# A helical minibinder against a Streptomyces DUF6415 protein

A phenylalanine stood in the middle of the site, on one of the target's helices, with a second phenylalanine close by. The target was a DUF6415 family natural product biosynthesis protein from Streptomyces, or possibly one domain of it, and the binder had 94 residues.

Target sequence: RRVHRSDDLLLRLGLPLPRRQRREKATPMLPDDATRISDRFRRATTHLMQVVPHRVATYPTEELRLLISLGDEQPTPDQAVAHLRRFALAVLAIIDLMGDDT

Starting binder: SLKEKFEKLKEEFEKEIDKFEKEDDEDEKEKIKKKIDKILKEMIKLLKEMGGDSDLLDIIEEIYEKMKKKGLDAKFTFENVFGLLYGVYKSLNN

Co-folded model of the target and the binder:
Amino acid sequence: RRVHRSDDLLLRLGLPLPRRQRREKATPMLPDDATRISDRFRRATTHLMQVVPHRVATYPTEELRLLISLGDEQPTPDQAVAHLRRFALAVLAIIDLMGDDT
Amino acid sequence: SLKEKFEKLKEEFEKEIDKFEKEDDEDEKEKIKKKIDKILKEMIKLLKEMGGDSDLLDIIEEIYEKMKKKGLDAKFTFENVFGLLYGVYKSLNN
């Protein structure tokens, strides 16, 4: 898809970014709700970054980067379920990398 | 209403999490953990009744059970799972 490249080009040319990236258009999911969800994602990511490296054979760089990226995203209401699914699947993938502690 | 039921579960969750943090007795902490477990599972069931994405809710429940099996911190487990469920709830009401 071309959306990301178009945004980069607009930045390089000094043109205004699409509303979502630069302009303060409130997401329909209300700013306070989006902030609370993002804060929870960041806390979860921070905790996993402290625990996971000690319980895996190989440092899961891409998986942790994905969690960080998802915590920084602010989805619209139409994208909220897909965003939650992406974060939930990323968390599950990291949990599956850890050895059992039983 | 179903929304009112979820808001009541959320209040109960918040109260039990606060009790869990403040409790020093291991037997009492275990009772609180079982109550929180029940609340979270009732939230999952209720969100499915409200039309929440059943596959996503199954993924969240799998996360919950695996976090417990892997021995992750109990408070972290409860709050992470609640955060995901709350996200589903808000997506249904916005």

All structures and binding effects described here came from models, and none was measured at the bench.

At the start, binder helix 3 laid L56, I59, I63 and M67 along the target stretch from L84 to I95. On binder helix 4, L84 met the two target phenylalanines, F41 and F87, while F76 rested against target A44, H47 and L48. Each mutant was made from, and compared with, the best design so far, called the reference.

## Helix 4 and the start of helix 3

N80S was predicted to be neutral. Binder N80, on helix 4, had only grazed target A44, and the shorter serine made no lasting contact, so little seemed to be at stake. The starting design remained the reference.

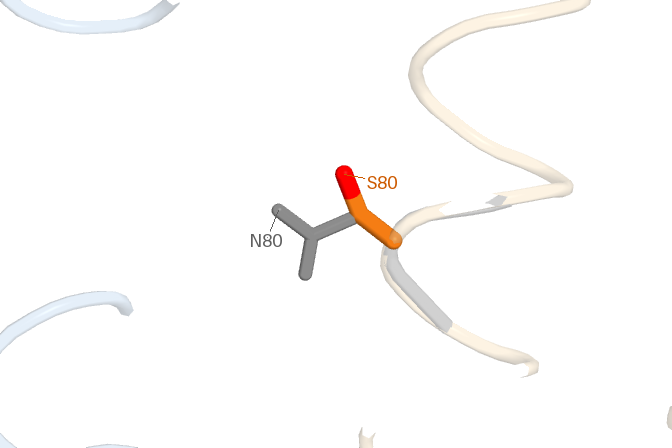
Binder edit N80S, with the old side chain gray and the new one orange; target residues, blue in the close-ups, were too distant to be drawn here. These views use one predicted model apiece and draw its polar contacts as dashes; some don't hold up in repeat predictions, and the text doesn't count them.

L56Y with V88I ranked far worse and was dropped. Binder L56, on helix 3, had lain against target L84 and R85, and binder V88, on helix 4, had brushed target L84. The mutant could not be placed on the target with confidence, so its contacts were unknown. Both edits added bulk near the same target leucine, which may have crowded it, but neither could be blamed individually.

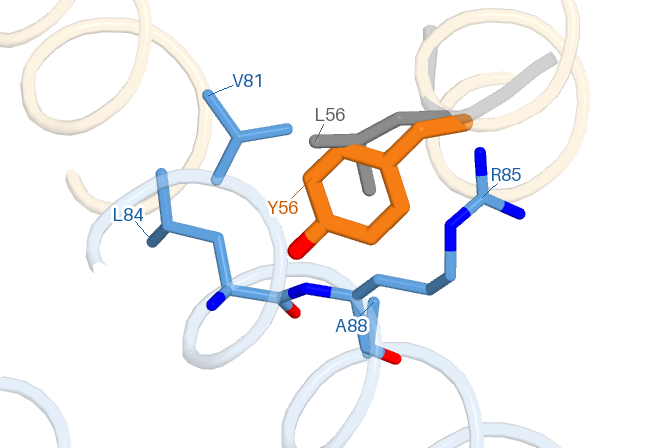
Binder edit L56Y, overlaid on the earlier pose, with target V81, L84, R85 and A88.

With L84F, predicted affinity increased greatly. The binder's leucine on helix 4 had reached target F41 and F87. Phenylalanine kept those partners and extended to target A88 and V91 as the binder repositioned. The larger, flat ring probably filled a hydrophobic hollow that leucine had left partly empty. This mutant became the reference.

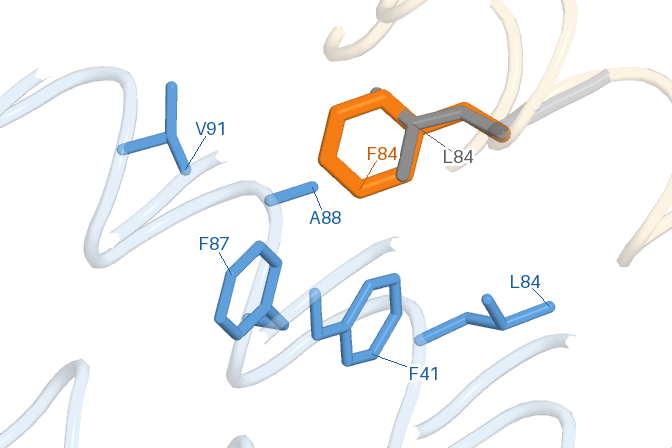
Binder edit L84F among target F41, L84, F87, A88 and V91.

K75R ranked level with the reference and was not kept. The binder moved on the target, but neither lysine nor arginine at this helix 4 position held a consistent contact, and the charge was unchanged.

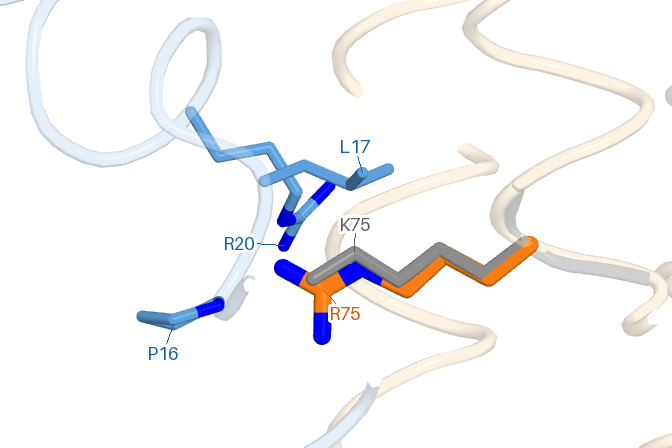
Binder edit K75R with target P16, L17 and R20.

## The hydrophobic surface around target I95

I63M was predicted to be deleterious. Binder I63, in helix 3, had sat against target A88, V91 and L92, and methionine lost A88. In the altered pose, binder L72 picked up target I95 and binder F84 picked up target L84, apparently without making up the difference. The compact, branched isoleucine probably fitted better than a long, flexible chain, and it stayed.

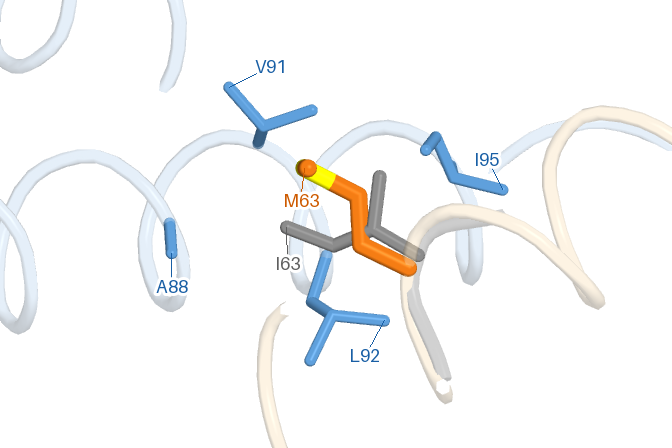
Binder edit I63M with target A88, V91, L92 and I95.

For L72F, predicted affinity decreased. Binder L72, in the loop between helices 3 and 4, had touched target M98, and phenylalanine added target L48 and I95. The wider contact did not explain the result, though the ring may have been awkward for the loop to accommodate. Leucine was retained.

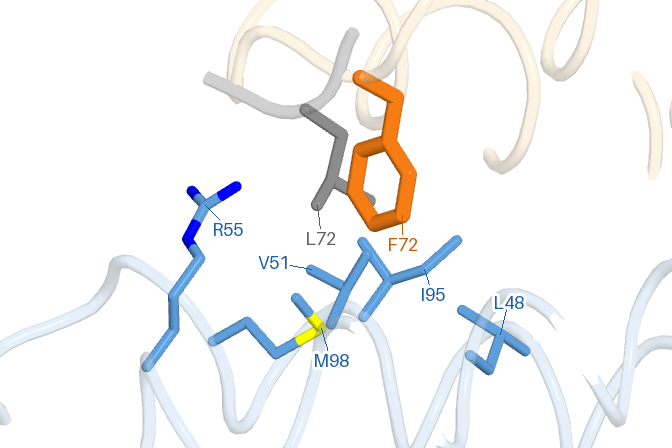
Binder edit L72F with target L48, V51, R55, I95 and M98.

## Helix 1 and the C-terminal half of helix 4

E21H left the ranking essentially unchanged. Neither side chain at this helix 1 position engaged the target. The binder settled differently and its F84 gained contact with target L84, to no evident benefit. The edit was set aside.

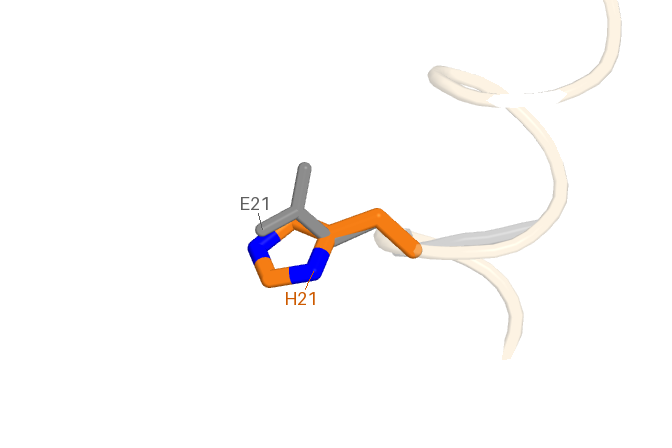
Binder edit E21H, with no target residue near enough to be drawn.

K10H with F84V ranked far worse. Binder position 10, on helix 1, had no stable target partner before or after. Valine at binder position 84 kept only target F41, giving up F87, A88 and V91, and the binder moved. An underfilled hollow was the likelier cause, although the edits were not tested separately. Both were discarded.

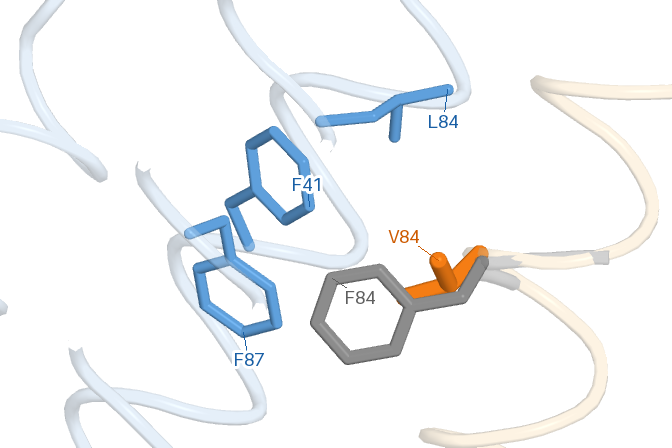
Binder edit F84V with target F41, L84 and F87.

S91Y was predicted to be strongly deleterious. Binder S91, near the end of helix 4, had only skimmed target V81. Tyrosine lay against target A80 and V81 and hydrogen bonded to the backbone of target P77, but the binder was displaced and its K90 lost a salt bridge to target D33. The bulky side chain may have gained its contacts at the expense of the overall fit, and it was not kept.

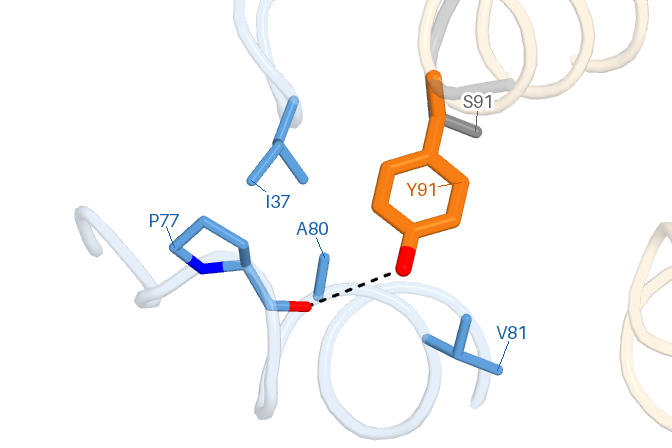
Binder edit S91Y with target I37, P77, A80 and V81.

Predicted affinity decreased for E14D with S91R, which were also dropped. Binder position 14, on helix 1, held no regular contact as either acid. Arginine at position 91 reached target A80 and V81, much as tyrosine had, and binder F84 gained target L84. The two mutants together suggested that position 91 suited a small residue, though a contribution from E14D could not be excluded.

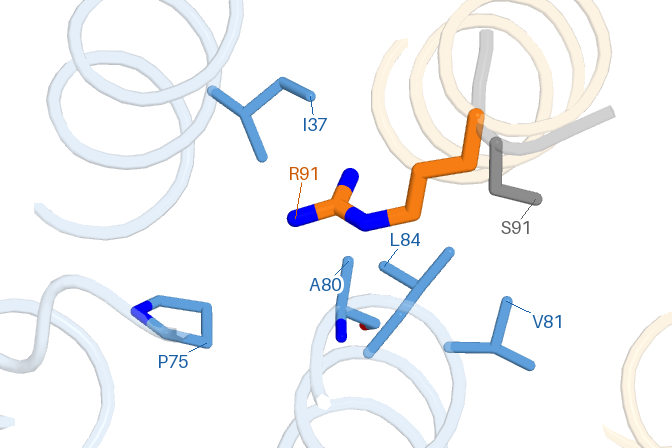
Binder edit S91R with target I37, P75, A80, V81 and L84.

F84Y was predicted to be neutral. Tyrosine kept target F41 and F87 and exchanged the contacts with target A88 and V91 for one with target L84. Set beside the leucine and valine results, this suggested that a large aromatic ring was what counted and that a hydroxyl was tolerated. The reference kept its phenylalanine.

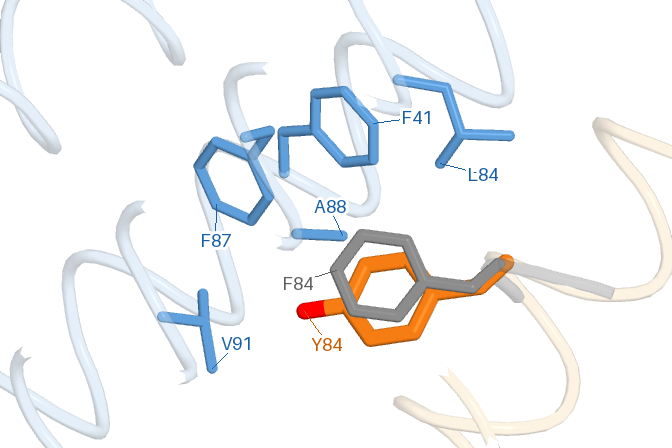
Binder edit F84Y among target F41, L84, F87, A88 and V91.

## The edges of the interface

F76L ranked better. At this position early in binder helix 4, leucine touched the same target residues as phenylalanine: A44, H47 and L48. The binder shifted, and the salt bridge to target D33 passed from binder K90 to binder K10. Like charges also drew together, binder E7 with target D33 and binder K10 with target R36. These mixed changes offered no clear explanation, but the smaller side chain may have let the helices seat more comfortably. The mutant, carrying F76L and L84F, became the reference.

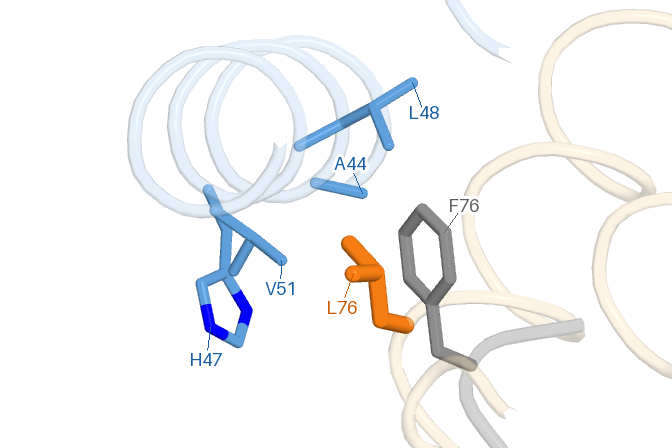
Binder edit F76L with target A44, H47, L48 and V51.

D53Y with E79Y ranked about the same as the reference. Binder D53, in the loop before helix 3, lost its salt bridge to target R85 but still touched V81 as tyrosine. Binder E79, on helix 4, likewise lost its salt bridge to target R40 while staying against that residue. Binder D18 also parted from target R40, binder K10 from target I37, and binder N80 from target A44. Either these contacts were worth little or the rings compensated. Neither edit was adopted.

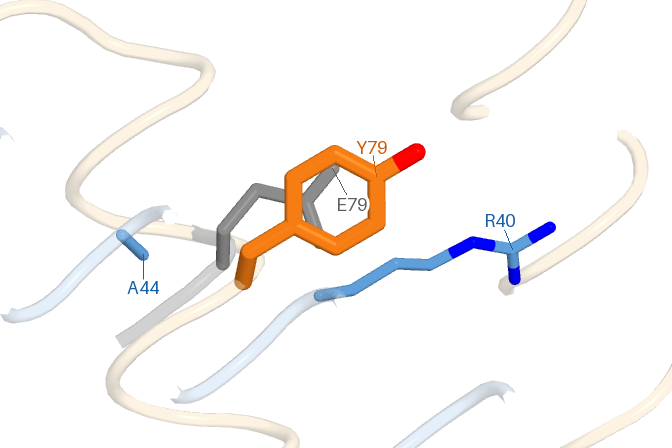
Binder edit E79Y with target R40 and A44.

E62V with K70N caused a large decrease in predicted affinity. Position 62, on binder helix 3, touched target L92 either way. Binder K70, at the end of that helix, had lain along target I95 and M98, hydrogen bonded to the M98 backbone and formed a salt bridge with target D100. Asparagine kept only the M98 contact and a backbone hydrogen bond to target R55. Binder E14 also lost a salt bridge to target R36, and the like-charge approaches of binder E7 and K10 disappeared. Losing lysine's reach and charge was a plausible cause, but valine, a poor helix former, may have contributed. The reference stood.

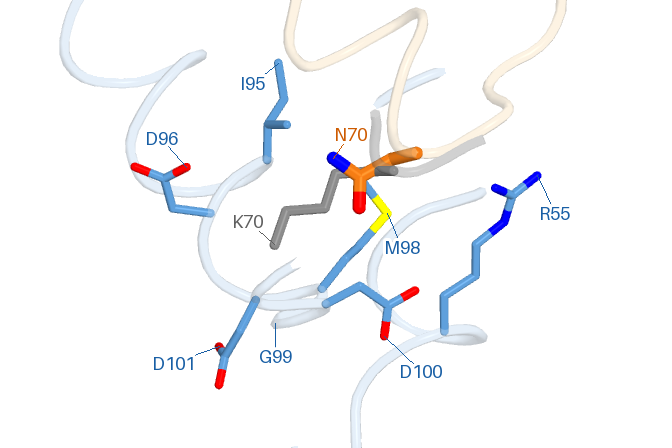
Binder edit K70N with target R55, I95, D96, M98, G99, D100 and D101.

## Around target F41, L92 and I37

N80V with G87Q was predicted to be beneficial. In the reference, binder N80 had touched target A44 and hydrogen bonded to its backbone, and valine kept the contact without the bond. Binder G87, further along helix 4, had scarcely reached target L84. Glutamine lay against target F41 and L84 and hydrogen bonded to target S38. Filling that gap looked helpful, as might replacing a glycine within a helix, but the credit could not be divided between the edits. Both entered the reference.

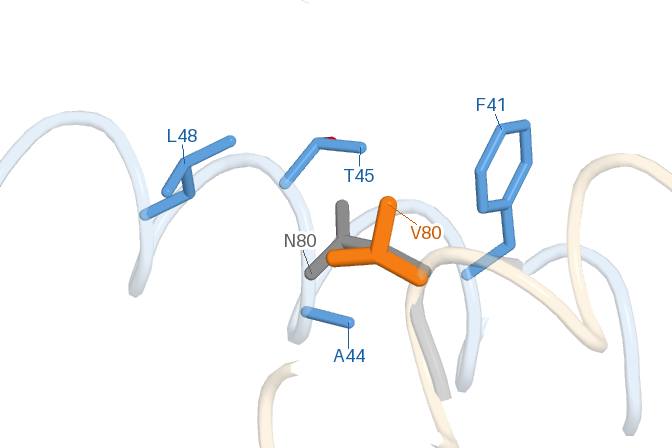
Binder edit N80V with target F41, A44, T45 and L48.

E62L made no appreciable difference to predicted affinity and was not retained. Leucine rested against target L92 just as the binder's glutamate had, suggesting that this contact needed neither a charge nor a more hydrophobic side chain.

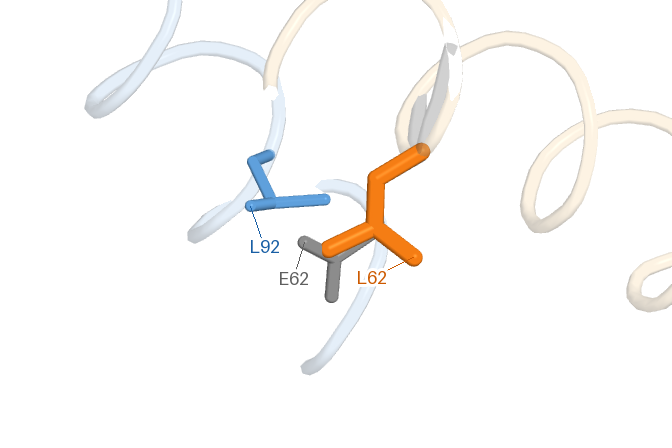
Binder edit E62L beside target L92.

G83A ranked far worse. Binder G83, in helix 4, had been only just in touch with target F41. Alanine put a methyl group against that ring, while binder L76 lost target A44 and binder E79 no longer lay against target R40. Although alanine usually stabilizes helices, here it probably acted as a wedge where glycine had allowed a close approach. Glycine stayed.

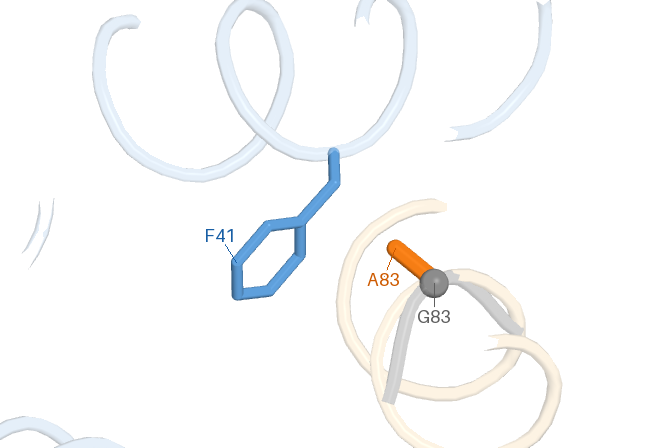
Binder edit G83A against target F41.

F82Y was predicted to be neutral and was left out. Both rings at this helix 4 position touched target I37, so the hydroxyl appeared to add nothing. Binder K10 moved away from the like charge of target R36 without a visible gain.

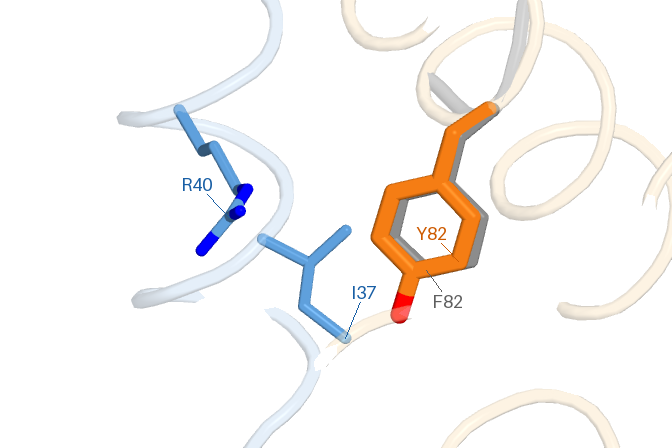
Binder edit F82Y with target I37 and R40.

F82H also ranked alongside the reference and was not adopted. Histidine still met target I37, binder K10 again left target R36, and binder E79 lost its salt bridge to target R40. The position seemed to accept rings of differing size and polarity.

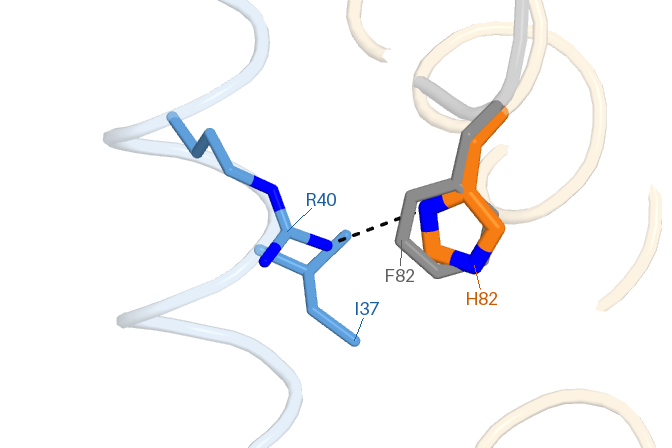
Binder edit F82H with target I37 and R40.

## What the target wants from a binder

The best design carried F76L, N80V, L84F and G87Q, all on helix 4. It ranked far better than the start, and its interface was predicted with confidence.

Final binder: SLKEKFEKLKEEFEKEIDKFEKEDDEDEKEKIKKKIDKILKEMIKLLKEMGGDSDLLDIIEEIYEKMKKKGLDAKLTFEVVFGFLYQVYKSLNN

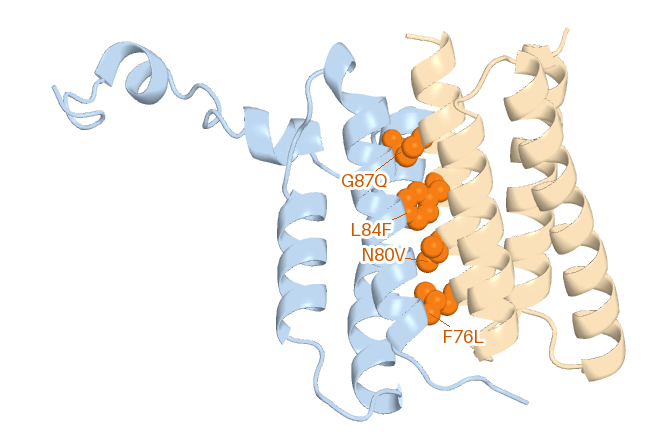
The whole final complex, with the target pale blue, the binder pale orange and the side chains that differ from the start as orange spheres.

Above all, the predictions favored a large aromatic at binder position 84, phenylalanine or tyrosine, against target F41 and F87. Beside it they favored glycine at 83, leaving room for target F41. Leucine was preferred to phenylalanine at binder 76, facing target A44, H47 and L48, and at binder 72, facing target M98. Binder V80 and Q87 were favored as a pair, with the glutamine supplying both nonpolar contact and a hydrogen bond to target S38.

On helix 3, the aliphatic row of L56, I59, I63 and M67 covered the target from L84 to I95, with isoleucine preferred to methionine at 63. Binder L56 and the long, positive K70, which paired with target D100, looked worth keeping, although each was only changed alongside another edit. Binder positions 21, 75 and 82 tolerated the substitutions tried, as did 62 with leucine, and the salt bridges from binder 53 and 79 appeared replaceable.

The predictions argued against a small residue at binder 84, even a methyl group at 83, and bulky residues at 91. Extra contacts alone did not make a design better, and added size was favored only where the target appeared to have room for it.